Interviewer: The target is a Marinobacter flagellar hook-length control protein-like C-terminal domain-containing protein: MPAENRVLDLSSDEVALMGRLGIAEARIREILAAEVDSTSEPKSEAPSPHPSGLSATEREILRRGGARGLDEPPAVHRRRQRENLEALIQACRALIQTAHDTATVASRLRLSQASVVNQAHQAPPQLSAFELSSGALHFPAWQFTETGTIPHLSDLLTVAGATLPQLVLTRFMVTPHLDLDVGNGRLSPRDWLVRGLNPEPVLEAVRAIVDE

The starting minibinder has 75 residues: MSISELYQYFLNFSPEGGEKDIIYIKFIILQLIQEYDDKDSLEAIEIIIKLLKKAYPDEHKKIFNKLEKKVKKKL

The predicted pose of the binder on its target:
């Protein structure tokens, strides 16, 4: 694929989701453009990003702990930077593409569409949703079983509150968690709750993210 | 997320985002502290927290101080 097509494929909805992570649209465009055309814009603050005061000992500690790129040329660093951003874009795209629209949720829960919208807008919400630029509500899929919602969703959303960005909550809910061990493997928070296991480890992990 | 990805985030996405940016970083660091028990990884996470603490305005230092305490308890 030509690099221009990748830049043109970035949607406003993906930009908005990344903005909630603190990544500004201008910064996204800068990172994407720098790899495509390293000779057209002479400087960005990112090309030689070495924090001042990083000692040789600290560099060795970072290397031993798995950090890469400490001594890489600026071009390799920019490539890694773009790769990390592209991974975030793909995560946002997957969230948008797999989320259910209001009609789908209404059908699954046997509710009117108005009731679904109301549940998303309650304080605390009974369903987790994000709004697309079109104004449409989308509902991350991890919340649902074949016939309803996962156990303890209301308690979870009460603890998560309004401050937790959708990408963070979704990644937390679908990623196997060290404290959710069932002997032969780790479960995601969603799978833990769906099995009917004690919800408190999940609620406590969310509290750890949102507490000051 | 890996320690390398956290280090790259520090280098590339430092701090325009305010409170939302800090929550994402906190989530990544908490996830890494949960995933790693070895000394080398935890010391690397500790260094990155120190770098982040220097990069962010003083109003956010309470969050990074708490994260440092969590790492040190596992060390």

Where does it sit?

Designer: Binder helices 1 and 3 meet the target around Leu62, while helix 2 reaches target Leu21 and a largely nonpolar patch including Val168, Phe172 and Ile209. Every structure and outcome here is computed, with no binding measured.

Interviewer: Call the best binder so far the parent sequence. Its Ile48 rests on target Leu62. Does I48L favour or disfavour binding?

Designer: Neither, by prediction, so the parent sequence stays. Leucine also meets Leu62, suggesting either shape fits.

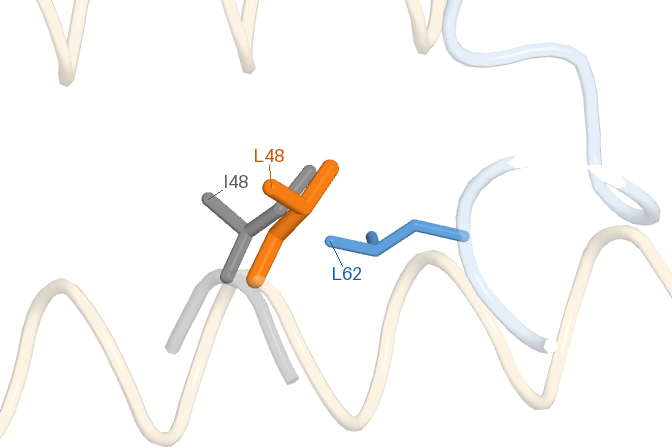
I48L beside target Leu62, with the old side chain gray, the new one orange and target residues blue. Throughout, dashed lines are the polar contacts of just the one model drawn; the text counts only contacts that most of the models share.

Interviewer: Binder Ile47 lies against target Glu58, Ile61 and Leu62. Would ordering I47L give me a better binder?

Designer: Yes, a better predicted binder, and it becomes the parent sequence. Leucine keeps the same partners, so its different branching may simply fit better. Elsewhere, binder Tyr24 gains target Leu88, while binder Lys50 loses its salt bridge.

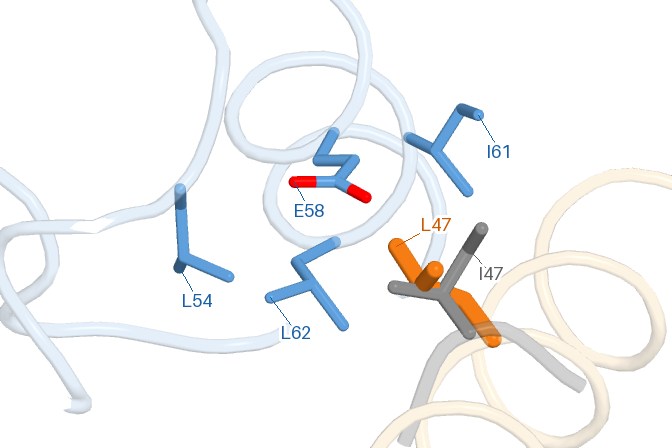
I47L with target Leu54, Glu58, Ile61 and Leu62.

Interviewer: Binder Ala55 has no lasting contact. Is A55D an upgrade or a downgrade?

Designer: A sideways move in the model, and not kept. Aspartate finds no stable partner either, which probably explains it.

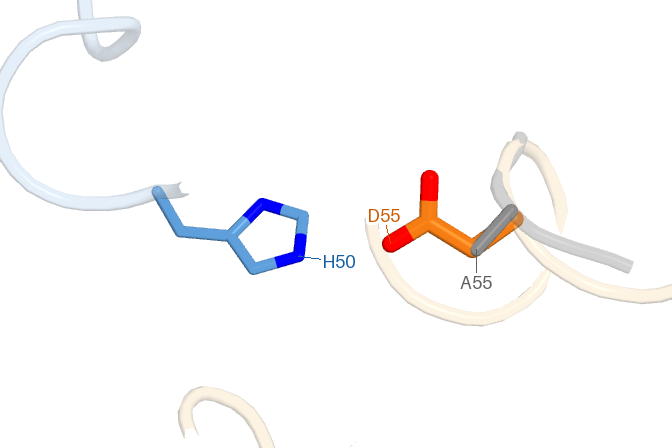
A55D near target His50.

Interviewer: What would you anticipate from Y24F, K26R, D40S and E43F? On the target, the tyrosine touches Leu21 and Leu88, the lysine hydrogen-bonds to the backbone of Ala208, Ile209 and Asp211, the aspartate pairs with Arg64, and the glutamate grazes Ile61.

Designer: A predicted decline, so the parent sequence stands. Binder Phe24 adds target Val168, but serine loses the salt bridge, and arginine keeps the backbone bonds without packing against Ile209. Either loss might matter.

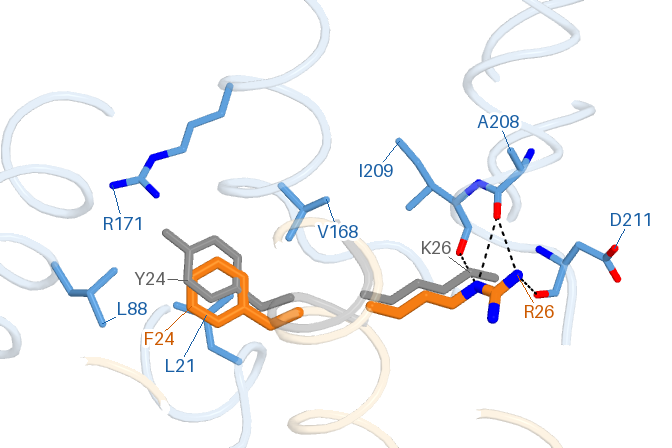
K26R and Y24F with target Leu21, Leu88, Val168 and Ile209.

Interviewer: Do F10Y, N12L and S14G hurt or help? Binder Phe10 touches target His50, the asparagine skims target Arg27 and Gln81, and the loop serine has no regular partner.

Designer: They are predicted to help, and all carry forward. Binder Leu12 meets target Ile23 and bonds through its backbone to Arg27, while the other two make no lasting contact. Added nonpolar burial is plausible, though no edit is isolated.

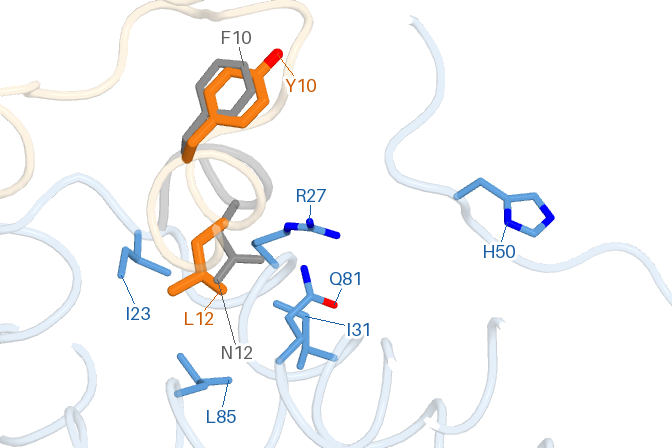
N12L and F10Y with target Ile23, Arg27, His50 and Gln81.

Interviewer: Is a variant with S4Y, L11F, Q34Y and L47Q likely to gain or lose affinity? Binder Ser4 and Leu11 hydrogen-bond to target Arg68 and Arg27 respectively, the glutamine brushes target Leu178, and binder Leu47 sits against target Glu58, Ile61 and Leu62.

Designer: It is expected to lose a great deal, and is dropped. Binder Tyr4 bonds to target Arg80 instead, the other new rings find contacts, and binder Gln47 bonds to Glu58. A polar amide against Ile61 and Leu62 may cost more than those contacts repay.

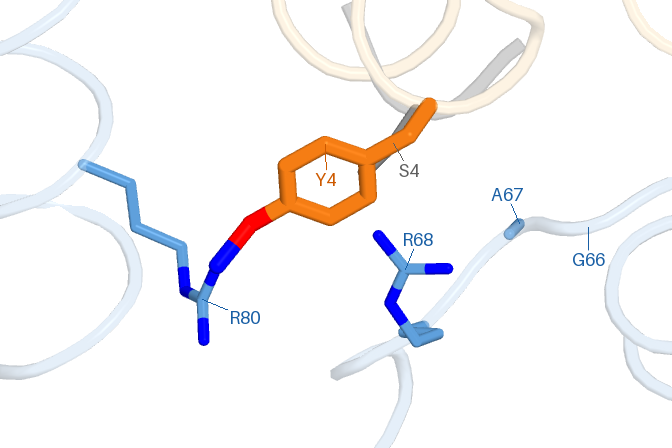
S4Y with target Ala67, Arg68 and Arg80.

Interviewer: Do F27V, L30I and D40W favour or disfavour binding? The phenylalanine covers target Val168, Arg171, Phe172 and Ile209, the leucine also touches Ile209, and the aspartate pairs with target Arg64.

Designer: They strongly disfavour predicted binding, so none is kept. Valine no longer reaches Arg171 or Phe172, isoleucine retains Ile209, and tryptophan cannot form the salt bridge. An underfilled patch and a lost charge pair could both contribute.

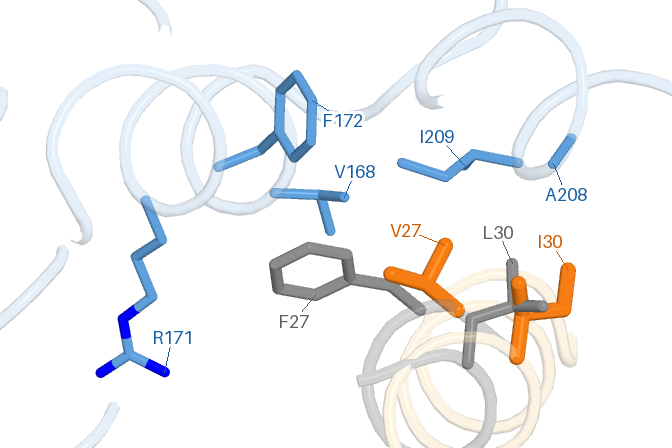
F27V and L30I with target Val168, Arg171, Phe172 and Ile209.

Interviewer: Would ordering Q8F, I48V and K66R give me a better binder? The present residues meet target Asn84, Leu62 and Asp211 respectively, the last through a salt bridge.

Designer: No, an equivalent one by prediction, and the parent sequence stays. Binder Phe8 spreads across target His77, Arg80, Gln81 and Asn84, while the other two contacts fade. Gains and losses may cancel.

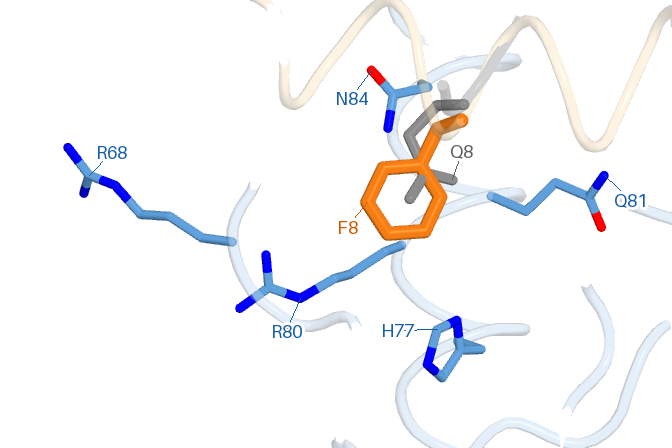
Q8F with target His77, Arg80, Gln81 and Asn84.

Interviewer: Is L12W with K26I, D40L and I63H an upgrade or a downgrade? On the target, the leucine holds Ile23 and Arg27, the lysine bonds to the backbone around Ile209, the aspartate pairs with Arg64, and the isoleucine touches Glu212.

Designer: A modelled downgrade, which is set aside. The binder docks differently, with tryptophan lacking a stable partner and binder Leu40 over by target Ile96. Losing the lysine's backbone bonds may help dislodge it, but the move obscures individual effects.

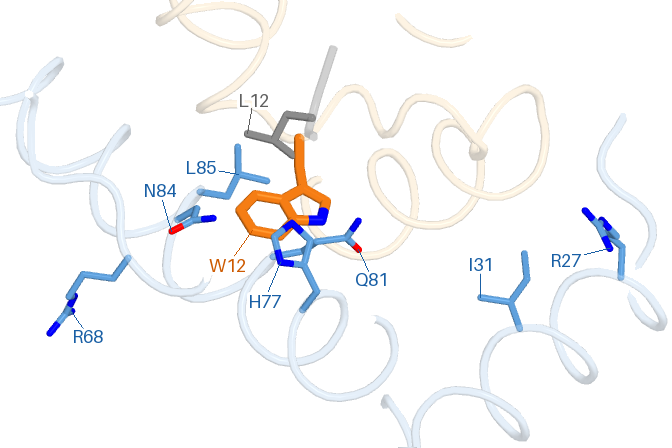
L12W with target Arg27, Ile31, Gln81 and Leu85.

Interviewer: What would you anticipate from I3V, D21T, D40E and A55D? Binder Ile3 touches target Gly65, binder Asp21 skims target Leu21 and its neighbours, binder Asp40 pairs with target Arg64, and the alanine is unengaged.

Designer: A predicted improvement, giving a new parent sequence. Binder Thr21 hydrogen-bonds to Leu21's backbone, and binder Phe13 also gains Leu21. Valine keeps Gly65, glutamate touches Arg64 without a salt bridge, and binder Asp55 grazes target His50. A neutral hydroxyl may suit that backbone better than a carboxylate, though the credit belongs to the group.

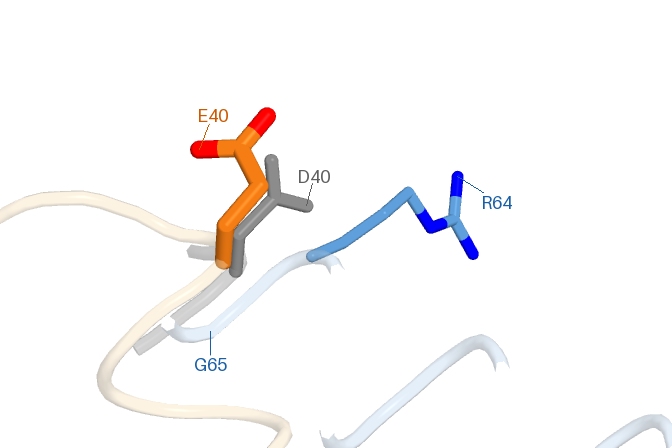
D40E with target Arg64 and Gly65.

Interviewer: Binder Phe27 still covers target Val168, Arg171, Phe172 and Ile209. Does F27Y hurt or help?

Designer: Neither, as computed, so phenylalanine stays. Tyrosine keeps the same partners, suggesting that the ring does the work and the hydroxyl is tolerated.

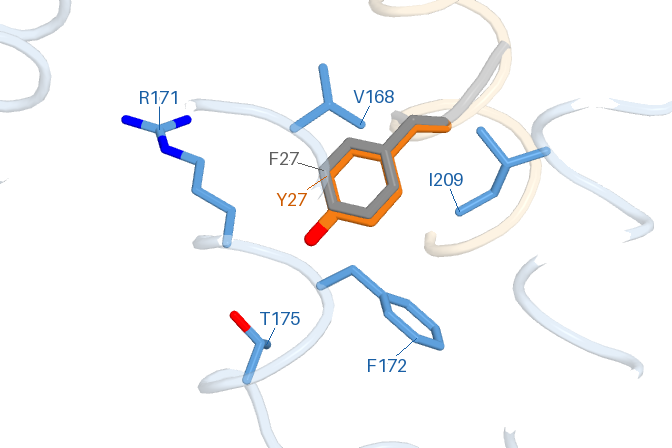
F27Y with target Val168, Arg171, Phe172 and Ile209.

Interviewer: Are Q8E, L12W, G14F and K20Q likely to gain or lose affinity? On the target, the glutamine bonds to Arg68 and Asn84, the leucine nestles among Ile23, Gln81 and Leu85, the glycine brushes Pro49, and the lysine lies along Arg20 to Gly22.

Designer: A loss is predicted, so they are left out. Glutamate trades its bonds for a salt bridge with target Arg80. Tryptophan reaches target His77 but leaves Ile23 and Leu85, and binder Phe13 loses target Leu21 and Leu88. The bulky ring may disrupt this nonpolar cluster.

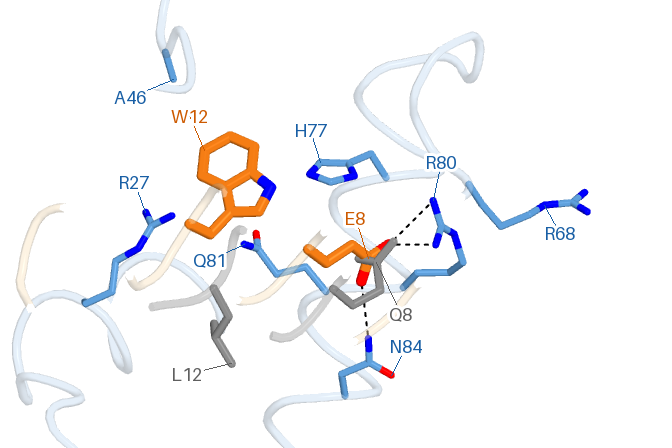
L12W and Q8E with target Arg27, His77, Arg80 and Gln81.

Interviewer: Do L12S, G14S, Q34K and E40D favour or disfavour binding? The leucine and glycine sit as before, the glutamine touches target His177 and Leu178, and the glutamate touches target Arg64.

Designer: They heavily disfavour it in the model, and are discarded. The binder shifts, its Ser12 only skims target Gln81 and Asn84, and the other new residues hold no contact. Small, polar serine probably cannot replace leucine's packing, though the other edits may contribute.

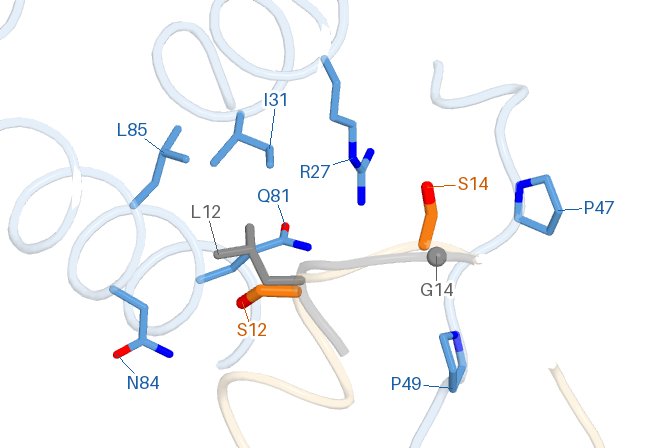
L12S and G14S with target Pro49, Gln81, Asn84 and Leu85.

Interviewer: Would ordering E16W, K20E, I23V and K26V give me a better binder? Binder Glu16 is unengaged, binder Lys20 lies along target Arg20, binder Ile23 grazes target Ile209, and binder Lys26 makes its backbone bonds.

Designer: No, a far worse predicted binder, so the parent sequence remains. It settles in another orientation, with binder Glu20 pairing with target Arg27 and binder Val26 touching target Met18. Again, removing Lys26 may release an anchor.

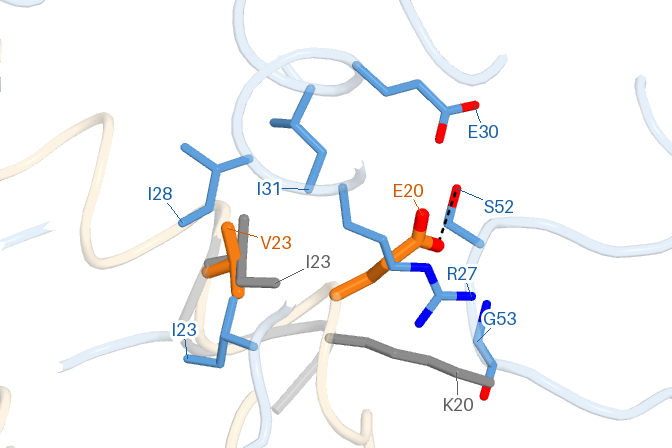
K20E and I23V near target Ile23, Arg27, Ile28 and Ile31, with the old binder overlaid on the new pose.

Interviewer: Is Y10V with F27E, E35D and K66H an upgrade or a downgrade? On the target, the tyrosine meets His50, the phenylalanine covers the Phe172 patch, the glutamate pairs with Arg186, and the lysine bonds to Glu212's backbone.

Designer: A large predicted downgrade, and not adopted. Binder Glu27 pairs with target Arg171 but loses Phe172, and the Arg186 bridge and the bonds to His50 and Glu212 disappear. Placing a charge on a nonpolar patch is probably part of the cost.

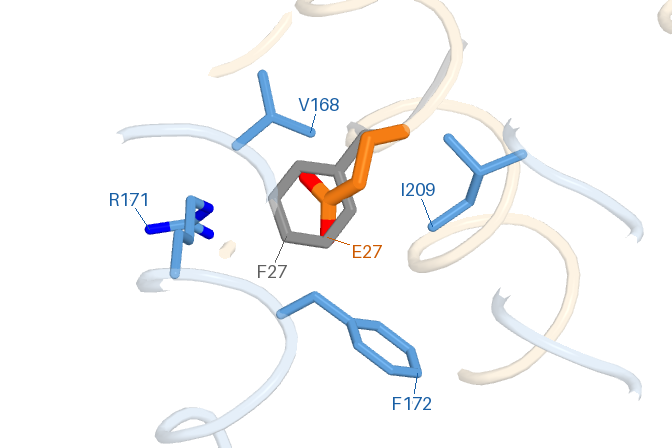
F27E with target Val168, Arg171, Phe172 and Ile209.

Interviewer: Which design is best overall?

Designer: The one carrying I3V, F10Y, N12L, S14G, D21T, D40E, I47L and A55D. It is predicted to bind far better than the start, with a confidently modelled interface: MSVSELYQYYLLFGPEGGEKTIIYIKFIILQLIQEYDDKESLEAIELIIKLLKKDYPDEHKKIFNKLEKKVKKKL

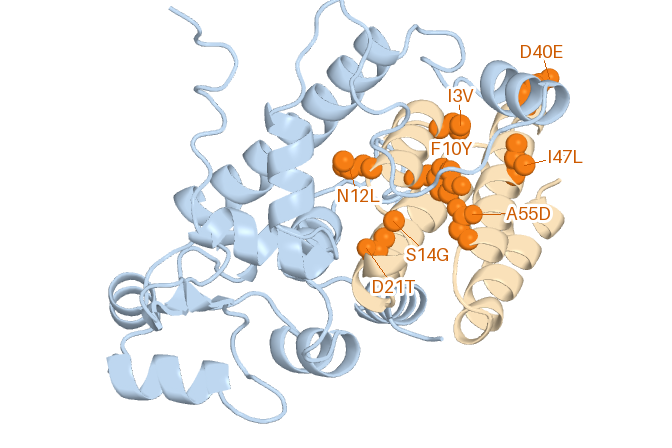
The final complex, with the target pale blue, the binder pale orange and side chains that differ from the start as orange spheres.

Interviewer: What does this target want from a binder?

Designer: The predictions favour leucine at binder position 47 against target Ile61 and Leu62, the only gain traced to one edit. Single edits also show isoleucine or leucine serving at 48, and phenylalanine or tyrosine at 27.

Grouped trials, less conclusively, favour leucine at 12 against target Ile23 and Leu85, threonine at 21 bonding to target Leu21's backbone, and lysine at 26 bonding to the backbone around target Ile209. They argue against tryptophan or serine at 12, aliphatic residues at 26, small or charged residues at 27, and a polar amide at 47, even when the replacement brings a new hydrogen bond or salt bridge.